The binder covers one face of a helix near the N-terminus of its target, a 4Fe-4S double cluster binding domain-containing protein from Bacillota. This surface, with the loop leading into it, mixes nonpolar side chains with polar and charged ones, and the 70-residue minibinder lays two helices against it. All structures and binding effects described here are computed predictions, not laboratory measurements.

Target sequence: MERKKGWSNNVKKKQIILQVSDIVRHRGVGDFGFADISILDKDEGRGYGQAISLVFPLSRGILSEVETEPTITYFHHYRTMNRLIDDTTLQLALFLERQGYRAYPVPASQSDPETGGYRAVFSHKTAAVLSGMGWIGKSALFIHSRYGPAVRLGTVLTDAPLGSGSEPMESRCGQCTRCRDVCPAQAIEGVKWQMGMARNQLIDVRACSTHMKEAYQHIGRGVVCGLCMVHCPFGAIQKEKVQ

Starting binder: GKVFTEELYEFFEILQEFARKYNVEMTVTGYAVRLVDARGNIAIFEFDPDSDDDDGDMDAIASLLLRLAQ

Each candidate is built on the running best and compared with it. In the starting design, binder Leu15, in the first helix, rests against target Leu18. If the budget covers only candidates that improve binding, does p.Leu15Phe qualify? It doesn't; predicted binding goes down, and leucine stays. No reliable bound arrangement emerges, so crowding by the larger ring is only a possible explanation.

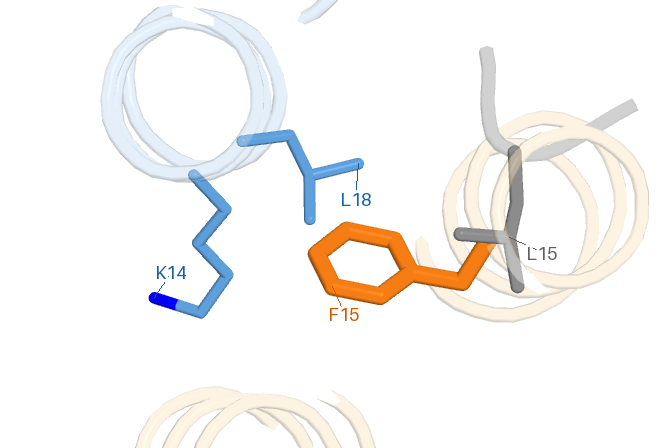
The p.Leu15Phe site with target Lys14 and Leu18, showing the old side chain in gray, the new one in orange and target residues in blue. Each close-up shows one of several predicted models, with close polar atoms joined by dashes; the description keeps to bonds found in a majority of the models.

Binder Ala62, in the second helix, only grazes target Leu18. Suppose p.Ala62Leu were present: would this be a poorer binder? No, it is predicted to be a better one, and it becomes the running best. Leu62 meets target Lys14, Ile17 and Leu18, and binder Ile14 also gains contact with that lysine and leucine. Binder Leu66 trades its packing against target Leu18 and Ser21 for a backbone hydrogen bond to target Arg25. The new leucine probably fills a nonpolar space that alanine leaves empty.

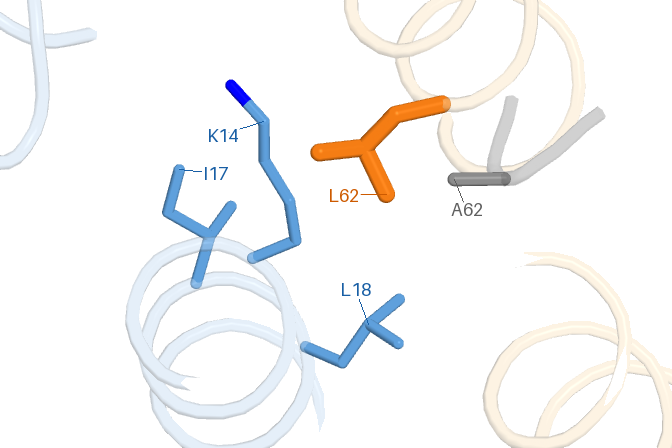
The p.Ala62Leu site with target Lys14, Ile17 and Leu18.

What happens to binding with p.Leu66Glu, which replaces the second-helix leucine whose backbone now bonds to target Arg25? It is predicted to fall sharply, so Leu66 is kept. The candidate cannot be placed on the target with confidence. Glutamate could offer the same backbone bond, which suggests that the side chain matters, perhaps because a charge is costly in partly buried surroundings.

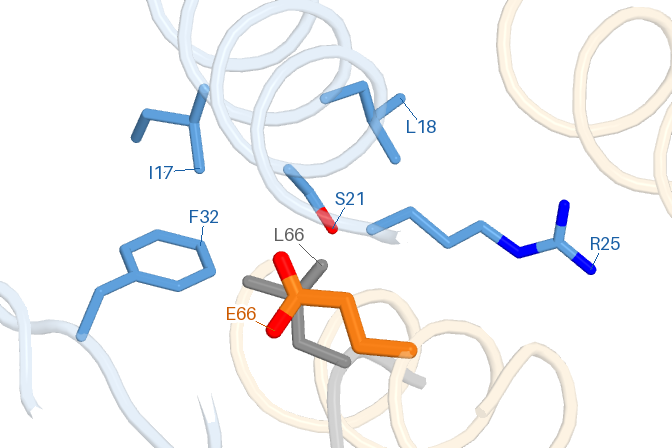
The p.Leu66Glu site with target Ile17, Leu18, Ser21, Arg25 and Phe32.

Binder Tyr22, in the first helix, hydrogen-bonds to target Asp22 and leans on target Arg25, while binder Asp59, in the second, forms a salt bridge with target Lys14. Does p.Tyr22Leu + p.Asp59Lys earn a place in a budget reserved for improvements? It doesn't; modelled binding drops steeply, and neither substitution is kept. The bound arrangement is uncertain, but leucine lacks tyrosine's hydroxyl, and lysine would bring a positive charge toward target Lys14. Either change could be responsible, or both.

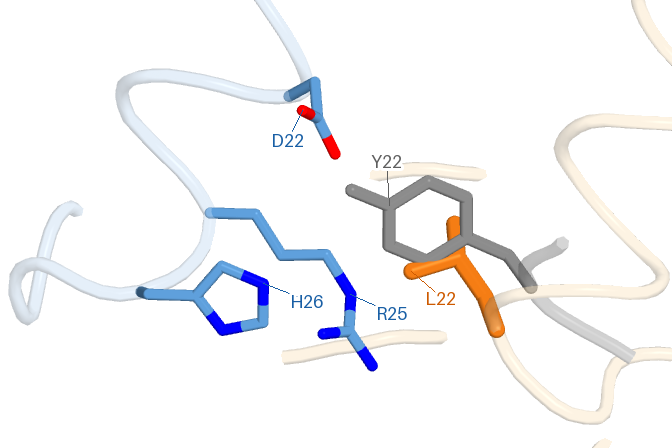
The p.Tyr22Leu site with target Asp22, Arg25 and His26.

At the end of the second helix, binder Ala69 hydrogen-bonds through its backbone to target Arg25. If p.Ala69Trp were present, would the binder be poorer? Yes, the prediction is a poorer one, and the running best is unchanged. Tryptophan lies against target Arg25, but the backbone bonds to that arginine from binder positions 66 and 69 disappear. The ring's packing and a new hydrogen bond from binder Glu7 to target Asn10 apparently fail to repay the loss.

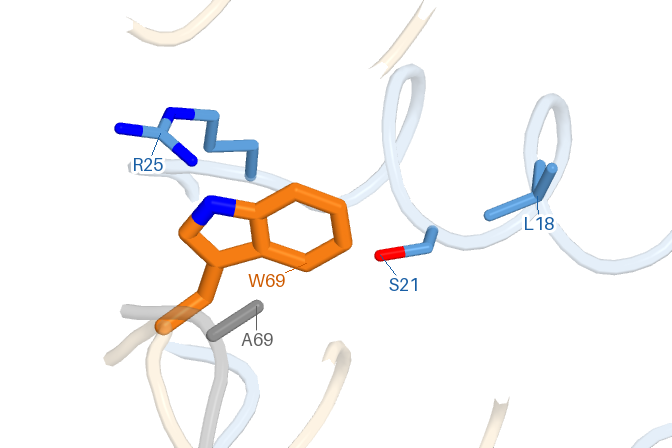
The p.Ala69Trp site with target Leu18, Ser21 and Arg25.

Binder Leu62 sits against target Lys14, Ile17 and Leu18, and binder Leu66 has its backbone bond to target Arg25. How does binding respond to p.Leu62Val + p.Leu66Ser? It is expected to weaken greatly, and both leucines stay. There is no trustworthy model of this complex. Both replacements are smaller and serine is polar, so lost nonpolar packing is a plausible cause, though their separate shares are unknown.

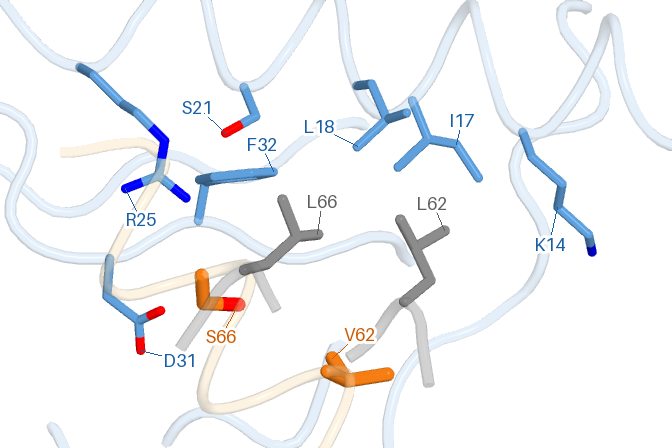
The p.Leu62Val + p.Leu66Ser candidate laid onto the earlier design's pose, with target Lys14, Ile17, Leu18, Ser21, Arg25, Asp31 and Phe32.

Binder Phe18, in the first helix, touches target Leu18, whereas binder Leu65, in the second, has no consistent partner on the target. With funds only for stronger binders, does p.Phe18His + p.Leu65Tyr qualify? It qualifies; computed binding goes up, and both substitutions are carried forward. His18 still touches target Leu18 and adds a hydrogen bond to its backbone, while Tyr65 settles against the same leucine. Binder Leu66 gives up its bond to target Arg25 and meets target Phe32, and binder Glu7 replaces binder Asp55 in bonding to target Asn10. Fuller coverage of target Leu18 may explain the gain, but neither substitution can take the credit alone.

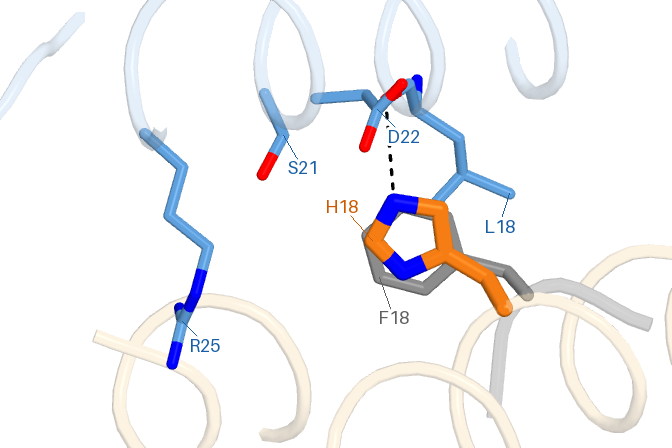
The p.Phe18His site with target Leu18, Ser21, Asp22 and Arg25.

Binder Phe11, in the first helix, lies against target Lys14. Suppose the design carried p.Phe11Trp: would it bind less well? Yes, far less well by prediction, so phenylalanine remains. Trp11 reaches both Lys14 and Leu18 of the target, but binder Ile14 loses those same partners, and binder Glu7 loses its bond to target Asn10. The larger ring seems to gain contact at its neighbours' expense.

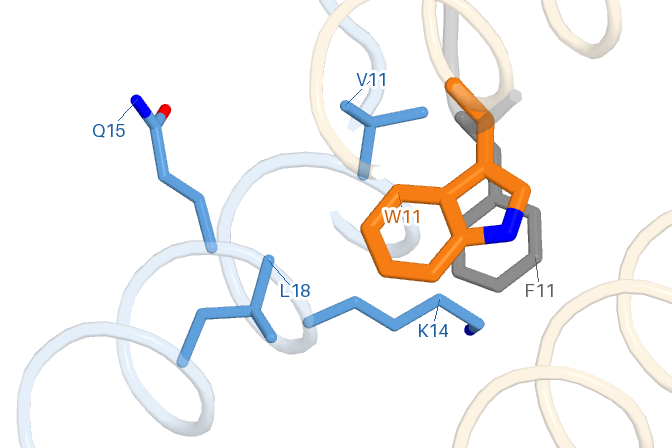
The p.Phe11Trp site with target Val11, Lys14, Gln15 and Leu18.

Binder Glu10, in the first helix, contacts target Trp7 and Val11, and the binder's terminal Gln70 hydrogen-bonds to target Arg146. What happens to binding in the p.Glu10Leu + p.Gln70Asn candidate? It is predicted to go down, and the pair is set aside. Leu10 retains only target Trp7, while Asn70 loses the arginine bond and rests on target Phe32, which binder Leu66 no longer touches. Shorter reach at either position could account for the decline.

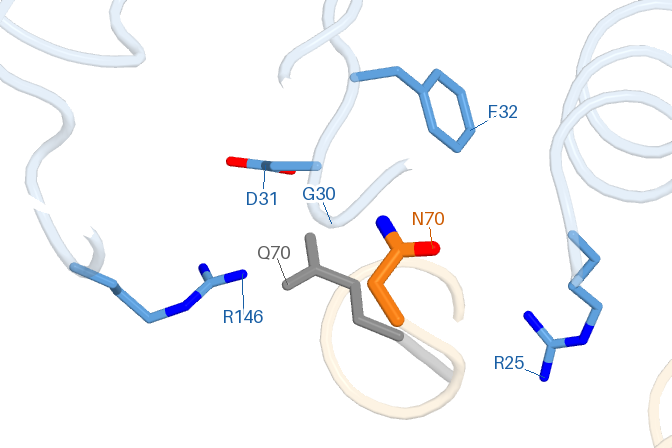
The p.Gln70Asn site with target Arg25, Gly30, Asp31, Phe32 and Arg146.

Binder His18 touches target Leu18 and bonds to its backbone, while binder Thr27, on a strand, makes no lasting contact with the target. Is p.His18Gln + p.Thr27Gln worth making if only improvements count? It isn't; modelled binding goes down, and the running best stands. Gln18 keeps the histidine's interactions and adds a hydrogen bond to target Asp22, and Gln27 finds no steady target partner. These contacts do not explain the loss.

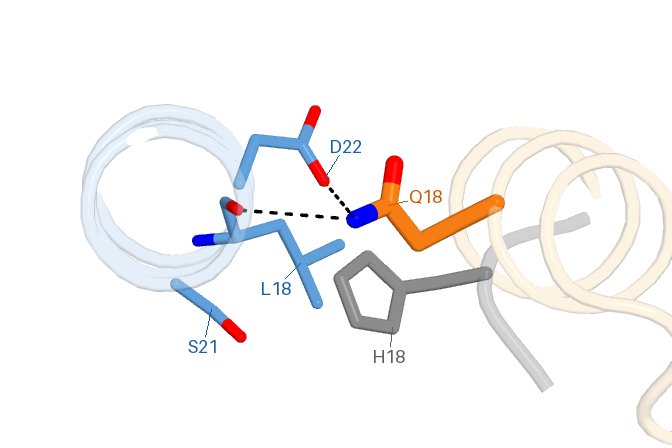
The p.His18Gln site with target Leu18, Ser21 and Asp22.

Binder Met58, in the second helix, presses against target Lys14. With p.Met58Tyr in place, would this become a poorer binder? Yes, a much poorer one in the prediction, so methionine is retained. Tyr58 contacts target Asn10 and Lys14, but binder Asp55 exchanges its salt bridge with that lysine for a hydrogen bond to the asparagine. The rigid ring may disturb a charge pair that flexible methionine accommodates.

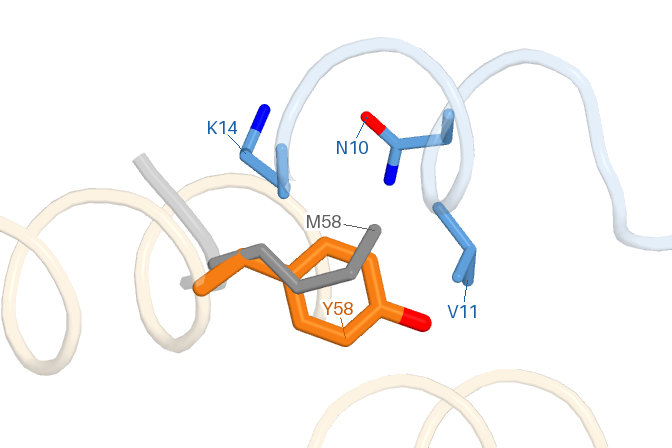
The p.Met58Tyr site with target Asn10, Val11 and Lys14.

Binder Phe11 still rests on target Lys14, and binder Gln70 bonds to target Arg146. Where does binding go with p.Phe11Val + p.Gln70His? It is computed to go down a long way, and neither substitution is adopted. The new valine touches target Val11 instead of Lys14, and the histidine leaves the arginine for target Val24 and Phe32. Binder Asp55 also loses its salt bridge. A looser hold on target Lys14 is a reasonable suspect, although the two substitutions cannot be separated.

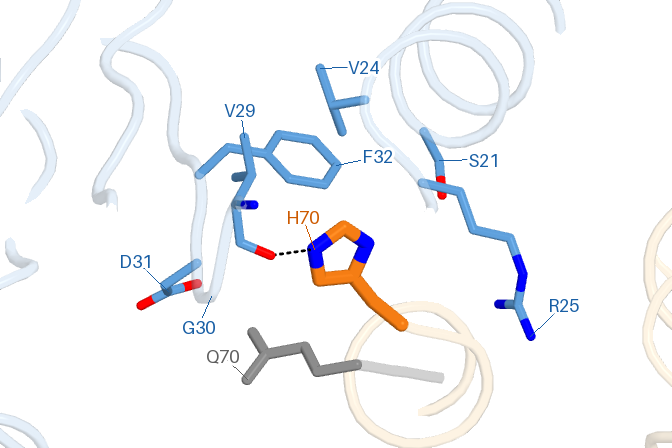
The p.Gln70His site with target Val24, Arg25, Asp31 and Phe32 among the residues drawn.

Binder Glu10 lies against target Trp7 and Val11, and the backbone of binder Ala69 bonds to target Arg25. On a budget limited to gains in binding, does p.Glu10Gln + p.Ala69Ile qualify? It does; predicted binding rises, making this the running best. Gln10 keeps both packing partners and hydrogen-bonds to the backbone of target Gly6 and Ser8. Ile69 preserves the bond to target Arg25, and binder His18 now touches and bonds to target Asp22. An amide can donate hydrogen bonds where a carboxylate cannot, which may suit this target loop, though isoleucine could also contribute.

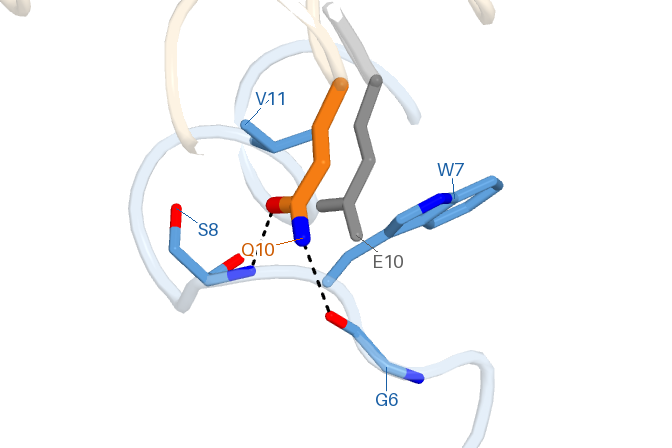
The p.Glu10Gln site with target Gly6, Trp7, Ser8 and Val11.

In this running best, binder His18 contacts target Leu18 and Asp22, bonding to the latter, while binder Gln70 only brushes target Arg25, Gly30, Asp31, Phe32 and Arg146. Suppose p.His18Asn + p.Gln70Arg were present: would binding suffer? No, it is expected to improve, and both substitutions are kept. Asn18 maintains the contact with target Leu18 and the bond to target Asp22. Arg70 lies against target Asp31 and Arg146, forming a salt bridge with the aspartate. That attraction may outweigh repulsion between the arginines, but the asparagine's share is unknown.

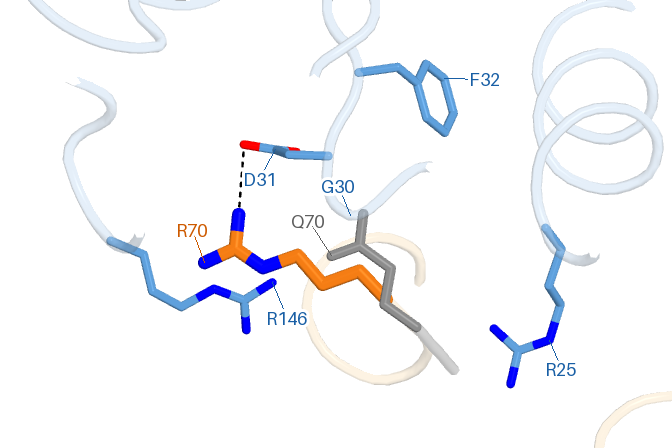
The p.Gln70Arg site with target Arg25, Gly30, Asp31, Phe32 and Arg146.

Binder Lys21, in the first helix, forms a salt bridge with target Asp22, and binder Ile69 holds the backbone bond to target Arg25. What does p.Lys21Tyr + p.Ile69Phe do to binding? The prediction is a decrease, so lysine and isoleucine stay. Tyr21 has no stable target contact, and Phe69 rests on target Arg25 without the backbone bond. Losing these polar links probably costs more than is gained elsewhere, including a bond from binder Arg70 to the backbone of target Phe32.

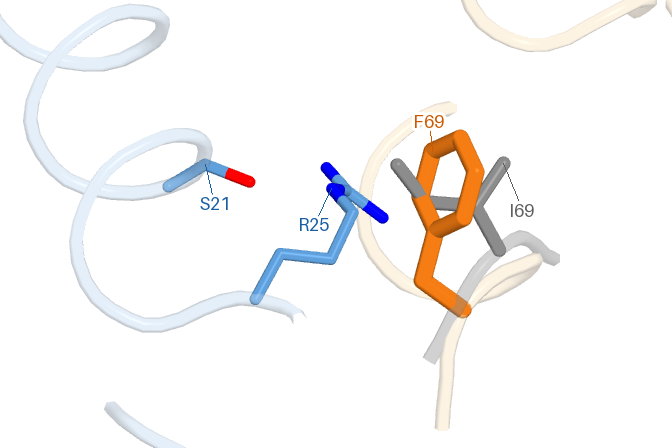
The p.Ile69Phe site with target Ser21 and Arg25.

Binder Leu66 sits against target Phe32. If only improved binders can be paid for, does p.Leu66Val make the cut? It doesn't; modelled binding falls sharply, and leucine is retained. Valine still touches target Phe32, so the contacts leave the drop unexplained. Its shorter reach or weaker preference for helices may matter.

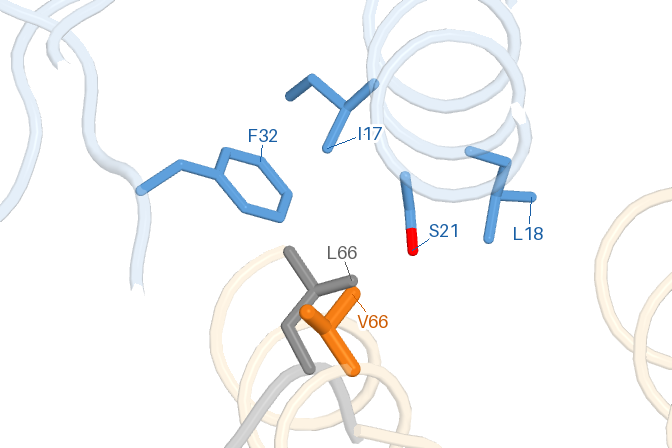
The p.Leu66Val site with target Ile17, Leu18, Ser21 and Phe32.

The best design overall differs from the start by p.Glu10Gln + p.Phe18Asn + p.Ala62Leu + p.Leu65Tyr + p.Ala69Ile + p.Gln70Arg. It is predicted to bind far better, and its interface is modelled with confidence.

Final binder: GKVFTEELYQFFEILQENARKYNVEMTVTGYAVRLVDARGNIAIFEFDPDSDDDDGDMDAILSLYLRLIR

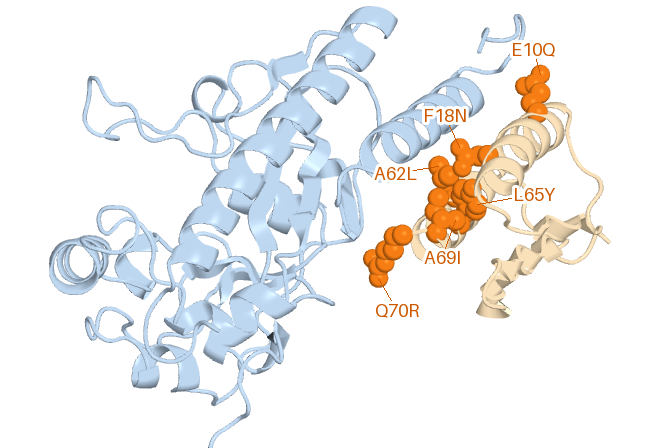
The whole final complex, with the target in pale blue, the binder in pale orange and side chains that differ from the start as orange spheres.

The predictions favor a binder that closely covers target Lys14, Ile17 and Leu18 with nonpolar and aromatic side chains, here binder Phe11, Ile14, Met58, Leu62 and Tyr65. The clearest preferences include leucine at binder position 62, the only gain traced to a single substitution, and leucine at position 66, beside target Phe32, where both glutamate and valine fare much worse.

Around that core, the predictions favor complementary polar groups. Binder Asp55 and Asp59 pair with target Lys14, binder Asn18, Lys21 and Tyr22 engage target Asp22, and binder Arg70 pairs with target Asp31. An amide at binder position 10 bonds to the target's loop backbone, and alanine or isoleucine at position 69 preserves the backbone bond to target Arg25. Support for most of these choices comes from paired substitutions or contacts alone, so it is less certain.

The predictions argue against larger rings at binder position 11 and against introducing aromatics at positions 15, 58 and 69. They also disfavor candidates that give up salt bridges to target Lys14 or Asp22. On this surface, a new contact is best judged together with the contacts it displaces.